How does a small protein grip a surface where greasy methionines lie among polar threonines and charged glutamates? Covering the greasy groups frees them from water, but covering the polar ones can be costly unless they find new partners. That is the problem posed by this largely helical site on an Excalibur calcium-binding domain-containing protein from Agrobacterium vitis.

Target: MALYFTALTMLPLVSCANVPASEHITAANMVETIPTETLWSMLSAASSDFEMRPVEAELVSRGSMVNGTEYVGRRTASSVGTRMFARAPNQPSGLNCSNFASPAAAQRYFLLAGGPTRDVDGLDRDGDGFACEFGNVIRQNSLRFSANSSKRKTHAEVEPSGCYVGPRGGTYTITASGRKNYGGC

Starting minibinder: QKLSKNQKDLLLVLLKTIIAEAGDPGFNYSLEDFKEAAEEVKKKYGIDLSPEEVEEIYEAYKEIQNQ

A model of the two together, with the target as the first chain:
């Protein structure tokens, strides 16, 4: 009766301490080389935050926020604000969030530095795995394309290529007149 | 030379995606399909997987199929 070992496989959960920083670095580097269409397919097939996190950071950095029925944040927005990674209260600061051209740039850097397992610059103080304003980008995009966004889409401007990300992480569409519409994402 | 579970899971997603781009849903992919996908990602993306690593990923695929 060795079946109690299967009960032990109740695994420590999702303990993010089980993923070495080097694996985050490797994943972040790998996705930089992959075409956008393939990244969307990988996002749809992914089964964990580890798999989704680098793909979403890369997609947002390319300005690709939606593909068909899939969108950035569809499964990861629920993790925003949820502490999953231990952070010391007096963690040394390195680069500031203002040092990055965009939230996606901050997130890519964070992953390439070993985040979320490591946070060498203090970019993810609440320990949810999203550096700087990237969590807000994830949440805002998810709200745009959820069922509630579908209801508002009947009033939206044309949105053929999807959302763009501004310098502070705000998302916008381009109207028919060429102006930015920050309410359209 | 041994891939971690996380590495295998991510690479499986990538290689299956590459294979599926040419095939129909639901096909039972072979080791040769995985080897061809590995050559494509090496050629196009610079991701270099050893034959042993490709076999590890294929075995992970087969384990999912046997559920």
């Amino acid at each position: 009766m060795a079946l109690y070992f299967t009960a032990l496989t109740m695994l420590p959960l999702v303990s993010c301490a089980n993923v070495p920083a080097s694996e985050h670095i490797t994943a972040a580097n790998m996705v930089e080389t992959i075409p956008t269409e393939t990244l969307w397919s990988m996002l749809s097939a992914a089964s964990s935050d580890f798999e989704m996190r680098p793909v979403e950071a890369e997609l947002v950095s390319r300005g690709s926020m939606v593909n068909g029925t899939e969108y950035v944040g569809r499964r990861t927005a629920s993790s925003v604000g949820t502490r999953m990674f231990a952070r010391a209260p007096n963690q040394p600061s390195g680069l500031n969030c203002s040092n990055f051209a965009s939230p996606a740039a901050a997130q890519r850097y964070f992953l390439l530095a070993g985040g979320p397992t490591r946070d060498v610059d203090g970019l993810d103080r609440d320990g949810d795995g999203f550096a700087c304003e990237f969590g807000n980008v994830i949440r805002q995009n998810s709200l745009r394309f959820s069922a509630n966004s579908s209801k508002r889409k009947t009033h939206a401007e044309v949105e053929p290529s999807g959302c763009y990300v501004g310098p502070r992480g705000g998302t916008y569409t381009i109207t028919a007149s060429g102006r930015k519409n920050y309410g359209g994402c | 030379q041994k891939l971690s579970k996380n590495q295998k899971d991510l690479l499986l997603v990538l290689l299956k995606t590459i294979i599926a781009e040419a095939g129909d849903p639901g096909f039972n992919y072979s080791l040769e399909d995985f080897k061809e996908a590995a050559e494509e990602v090496k050629k196009k993306y610079g991701i270099d997987l050893s034959p042993e690593e490709v076999e590890e990923i294929y075995e992970a695929y087969k384990e999912i199929q046997n559920q």

All structures and outcomes here are predictions, computed from models of the interface rather than measured. Each mutant carries one swap in the binder and is compared with the template, the best design up to that point.

What does N6A do? The binder's N6, in its first helix, rests against the target's V19 and F50.

Prediction: The mutant underperforms in silico and yields no reliable pose. Alanine has neither the reach nor the amide group of asparagine, and either loss could matter.

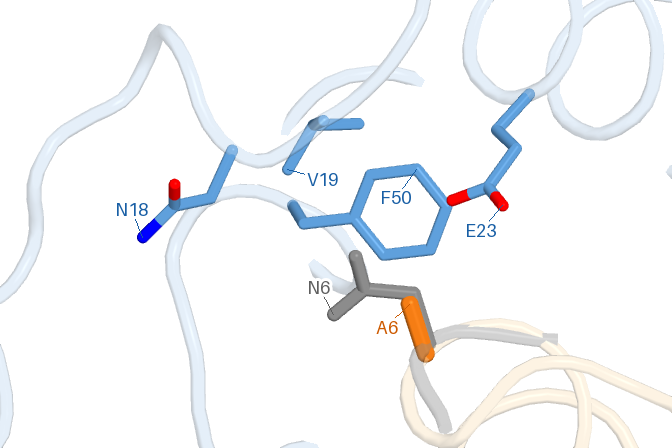
N6A near the target's V19, E23 and F50, with the old side chain gray, the new one orange and target residues blue. Dashes in these pictures mark polar contacts in a single prediction; only those that persist from model to model count as bonds in the text.

How does L14Y fare? L14, midway along the first helix, sits among the target's nonpolar M30, I34 and M42.

Prediction: It underperforms in silico, and the model cannot place it with confidence. A rigid ring tipped with a hydroxyl may be too bulky or too polar for this spot.

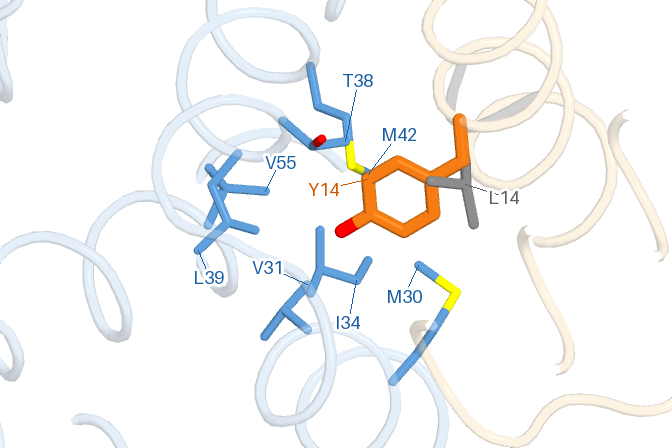
L14Y with the target's M30, I34 and M42.

What about V13Y, next door? V13 lies against the target's M42 and A45.

Prediction: In silico this mutant underperforms, with no trustworthy complex. Valine's short branches probably suit a close approach to the target helix that tyrosine would obstruct.

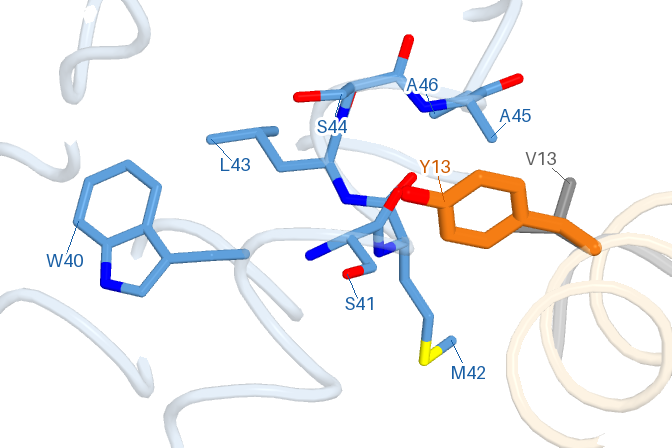
V13Y beside the target's M42, A45 and A46.

What follows from Y45K? Y45, in the binder's second helix, leans on the target's T33 and P35.

Prediction: The swap underperforms in silico and leaves the binding mode uncertain. Aromatic rings pack well against proline, and a flexible, charged lysine is likely a poor substitute.

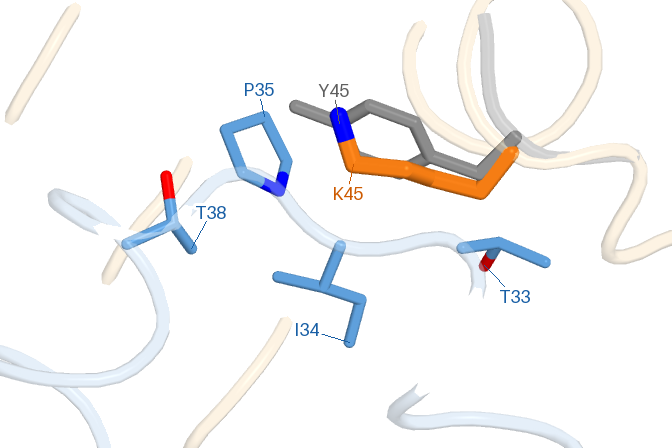
Y45K with the target's T33, I34 and P35.

What happens with E21D, which keeps the charge on a shorter side chain? E21, in the first helix, hydrogen-bonds to the target's T38.

Prediction: The shorter acid underperforms in silico, and no dependable pose emerges. With one methylene fewer, the carboxylate may fall short of the threonine.

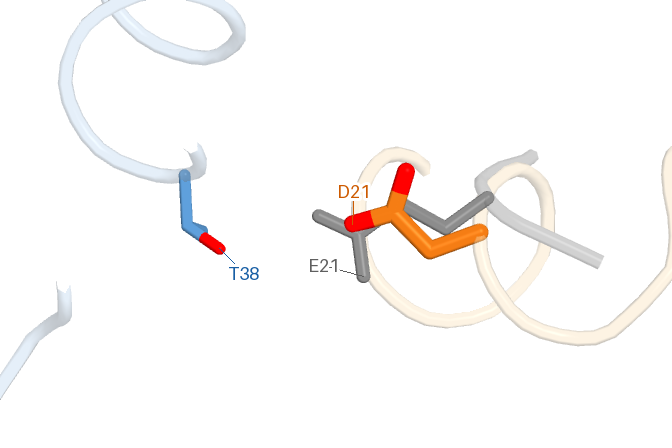
E21D and the target's T38.

How does Q7K compare? Q7, early in the first helix, touches the target's E23.

Prediction: It underperforms in silico, without a convincing docked structure. Lysine might be expected to pair with the glutamate, so the starting contacts offer no explanation.

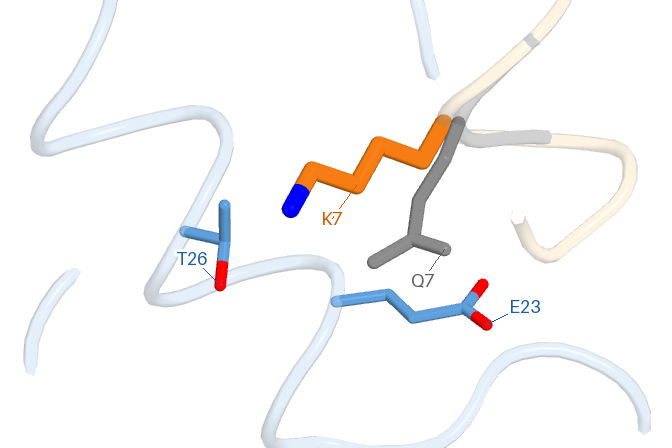
Q7K near the target's E23 and T26.

What does Y45Q bring? It puts a neutral amide in place of the ring that meets the target's T33 and P35.

Prediction: The mutant underperforms in silico, its placement unresolved. Since glutamine and lysine both fall behind, the lost ring is a likelier cause than lysine's charge alone.

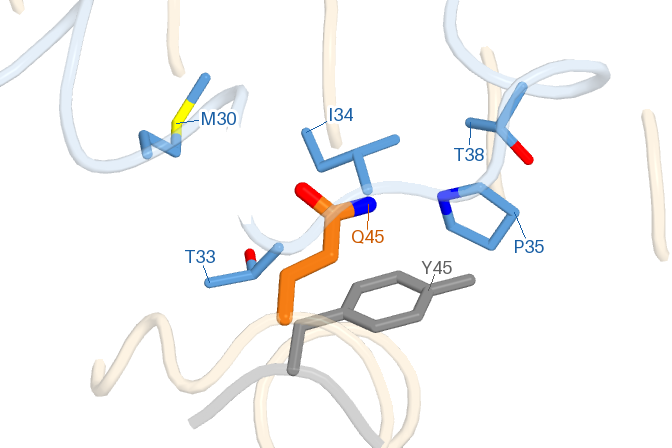
Y45Q with the target's T33, I34 and P35.

What is the effect of L11A? L11, in the first helix, only grazes the target's M30.

Prediction: Alanine underperforms in silico and gives no credible pose. So light a contact hardly accounts for this, though the leucine may also support the binder's own fold.

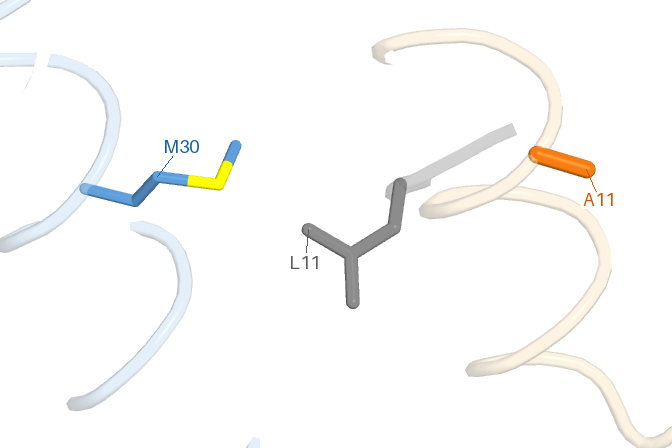
L11A next to the target's M30.

And Y45F? This removes just the hydroxyl from the tyrosine lying on the target's T33 and P35.

Prediction: The mutant outperforms by a wide margin in silico and becomes the template. F45 keeps the contact with P35 and now packs against the target's I34 in place of T33. A purely nonpolar ring can presumably settle on this loop without the cost of stripping water from a hydroxyl.

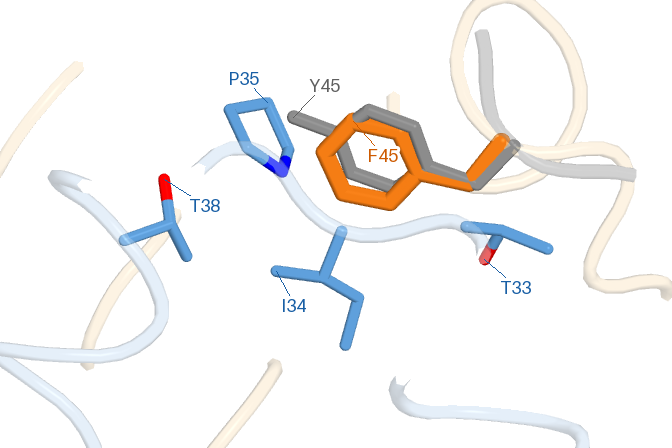
Y45F with the target's T33, I34, P35 and T38.

What does Q7E do on this template? It places an acid where glutamine touches the target's E23.

Prediction: It outperforms in silico and joins F45 in the template. E7 still lies against E23, and elsewhere the backbone of F45 gains a hydrogen bond to the target's T33. Neighboring acids would normally repel, so the local contact does not explain the gain. A subtle shift in how the binder sits could favor glutamate over both glutamine and lysine.

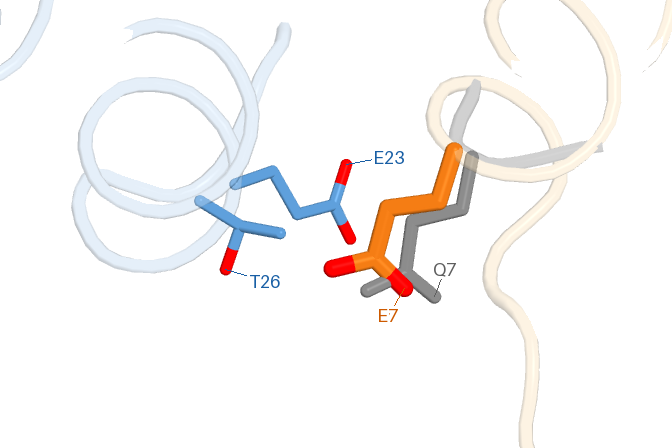
Q7E near the target's E23 and T26.

How does N6W turn out? In the current template, N6 hydrogen-bonds to the target's E23 and touches its F50.

Prediction: Tryptophan underperforms in silico. W6 spreads over the target's V19, P20, E23 and F50, and the binder's T17 picks up the target's S41. However, position 6 no longer hydrogen-bonds to E23, the E7 contact disappears, and so does the bond from F45 to T33. Taken with N6A, this suggests that a compact hydrogen-bond donor is worth more here than extra surface.

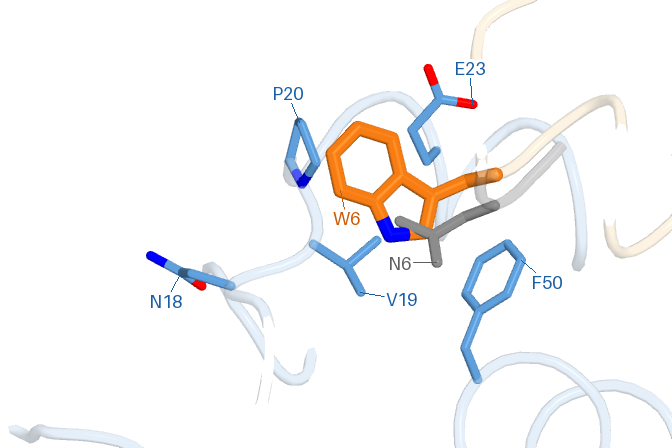
N6W with the target's V19, P20, E23 and F50.

What comes of I47L? I47, in a binder loop after the second helix, rests on the target's M30.

Prediction: The isomer underperforms in silico, so isoleucine stays. L47 also touches M30, leaving no obvious cause, although the different branch point may fit less snugly.

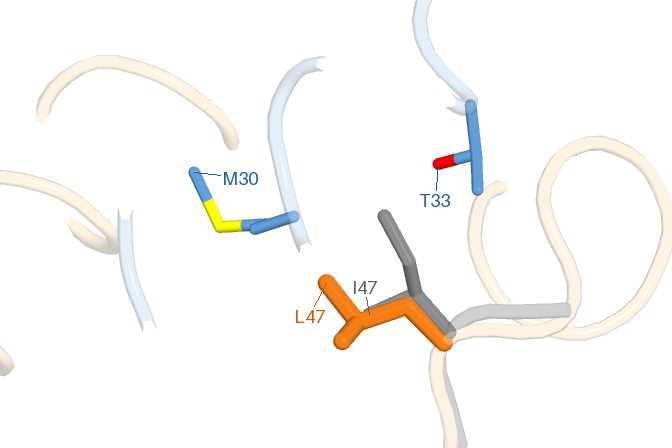
I47L beside the target's M30 and T33.

What about V13Q? It brings a longer, polar side chain to where valine meets the target's M42 and A45.

Prediction: This mutant underperforms heavily in silico, and its pose is doubtful. Glutamine and tyrosine are both larger and more polar than valine, so the spot seems to suit something small and greasy.

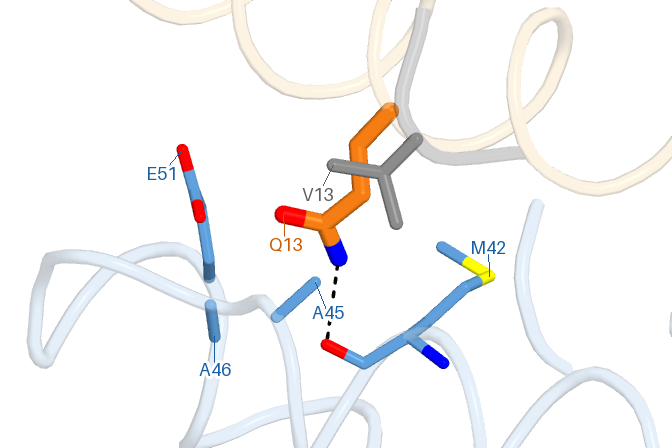
V13Q with the target's M42, A45, A46 and E51.

How does T17V fare? T17, a helical turn beyond V13, touches the target's M42 in the template.

Prediction: Valine strongly outperforms in silico and is carried forward. V17 packs against both S41 and M42 of the target. Trading a hydroxyl for a methyl preserves the shape and probably spares the interface a buried polar group beside the methionine.

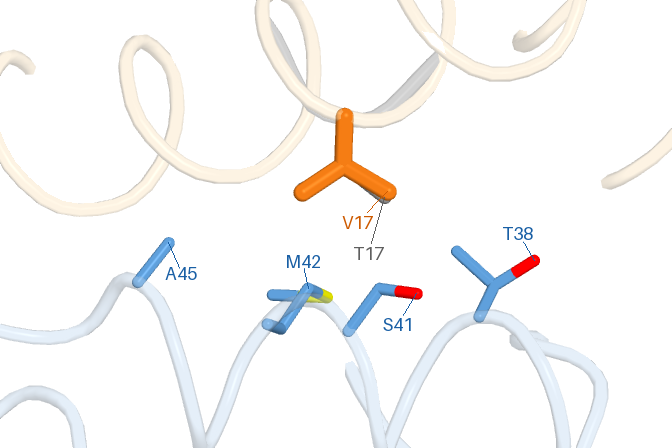
T17V with the target's T38, S41, M42 and A45.

What does E21R do? It reverses the charge of the residue that hydrogen-bonds to the target's T38.

Prediction: In silico the mutant underperforms by a large margin, with no secure placement. Arginine is longer and cannot accept a hydrogen bond through its side chain. Together with E21D, this points to a need for an acceptor at the right distance.

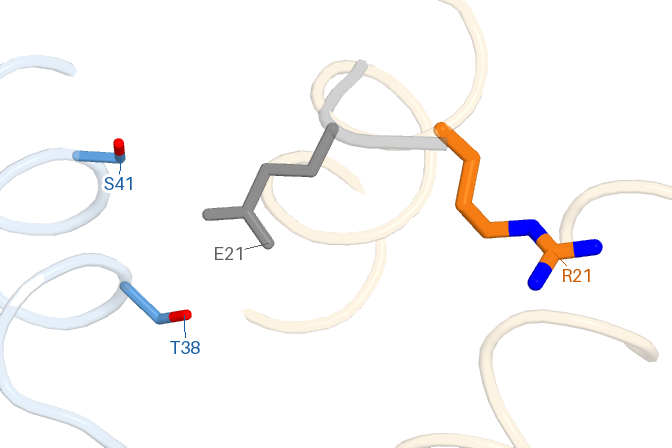
E21R near the target's T38 and S41.

Which design leads overall? The one combining Y45F, Q7E and T17V far outperforms the start in silico, and its interface is modelled with confidence.

Final minibinder: QKLSKNEKDLLLVLLKVIIAEAGDPGFNYSLEDFKEAAEEVKKKFGIDLSPEEVEEIYEAYKEIQNQ

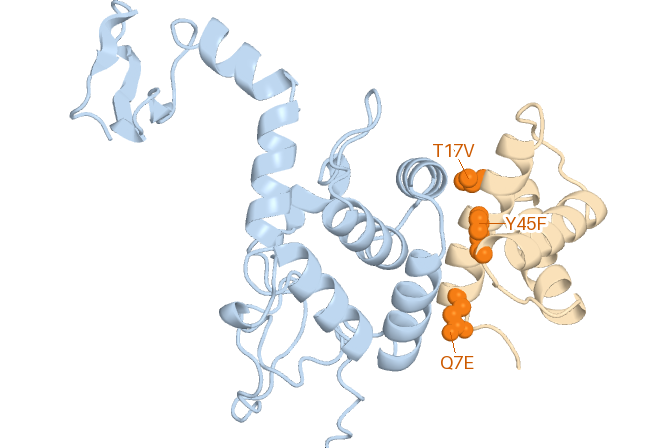
The final complex, with the target pale blue, the binder pale orange and the side chains changed from the start as orange spheres.

What does this target want from a binder? The predictions favor a nonpolar stripe along the first helix. There, L10, L11, V13, L14 and V17 together cover the target's A27, M30, I34, S41, M42, A45 and F50, with small branched side chains at 13 and 17 and leucine at 11 and 14. From outside that helix, the binder's I47 adds to the cover of M30, while F45 lays a ring without a hydroxyl on the target's I34 and P35 and bonds to T33 through its backbone.

Polar contacts flank the stripe in the model. The binder's S4 and N6 hydrogen-bond to the target's E23, and its E21 needs glutamate's reach to meet T38. Glutamate is also preferred at binder position 7, for unclear reasons. The binder's D9 remains close to the target's like-charged E51, an untested pairing, and S4 and L10 are likewise never varied.

The predictions argue against bulky rings at binder positions 6, 13 and 14, polar side chains at 13, 17 and 45, positive charge at 7 and 21, leucine at 47, and shortening the side chain at 6, 11 or 21. The largest predicted gains come from keeping a side chain's shape while removing a hydroxyl that lies near nonpolar target surface.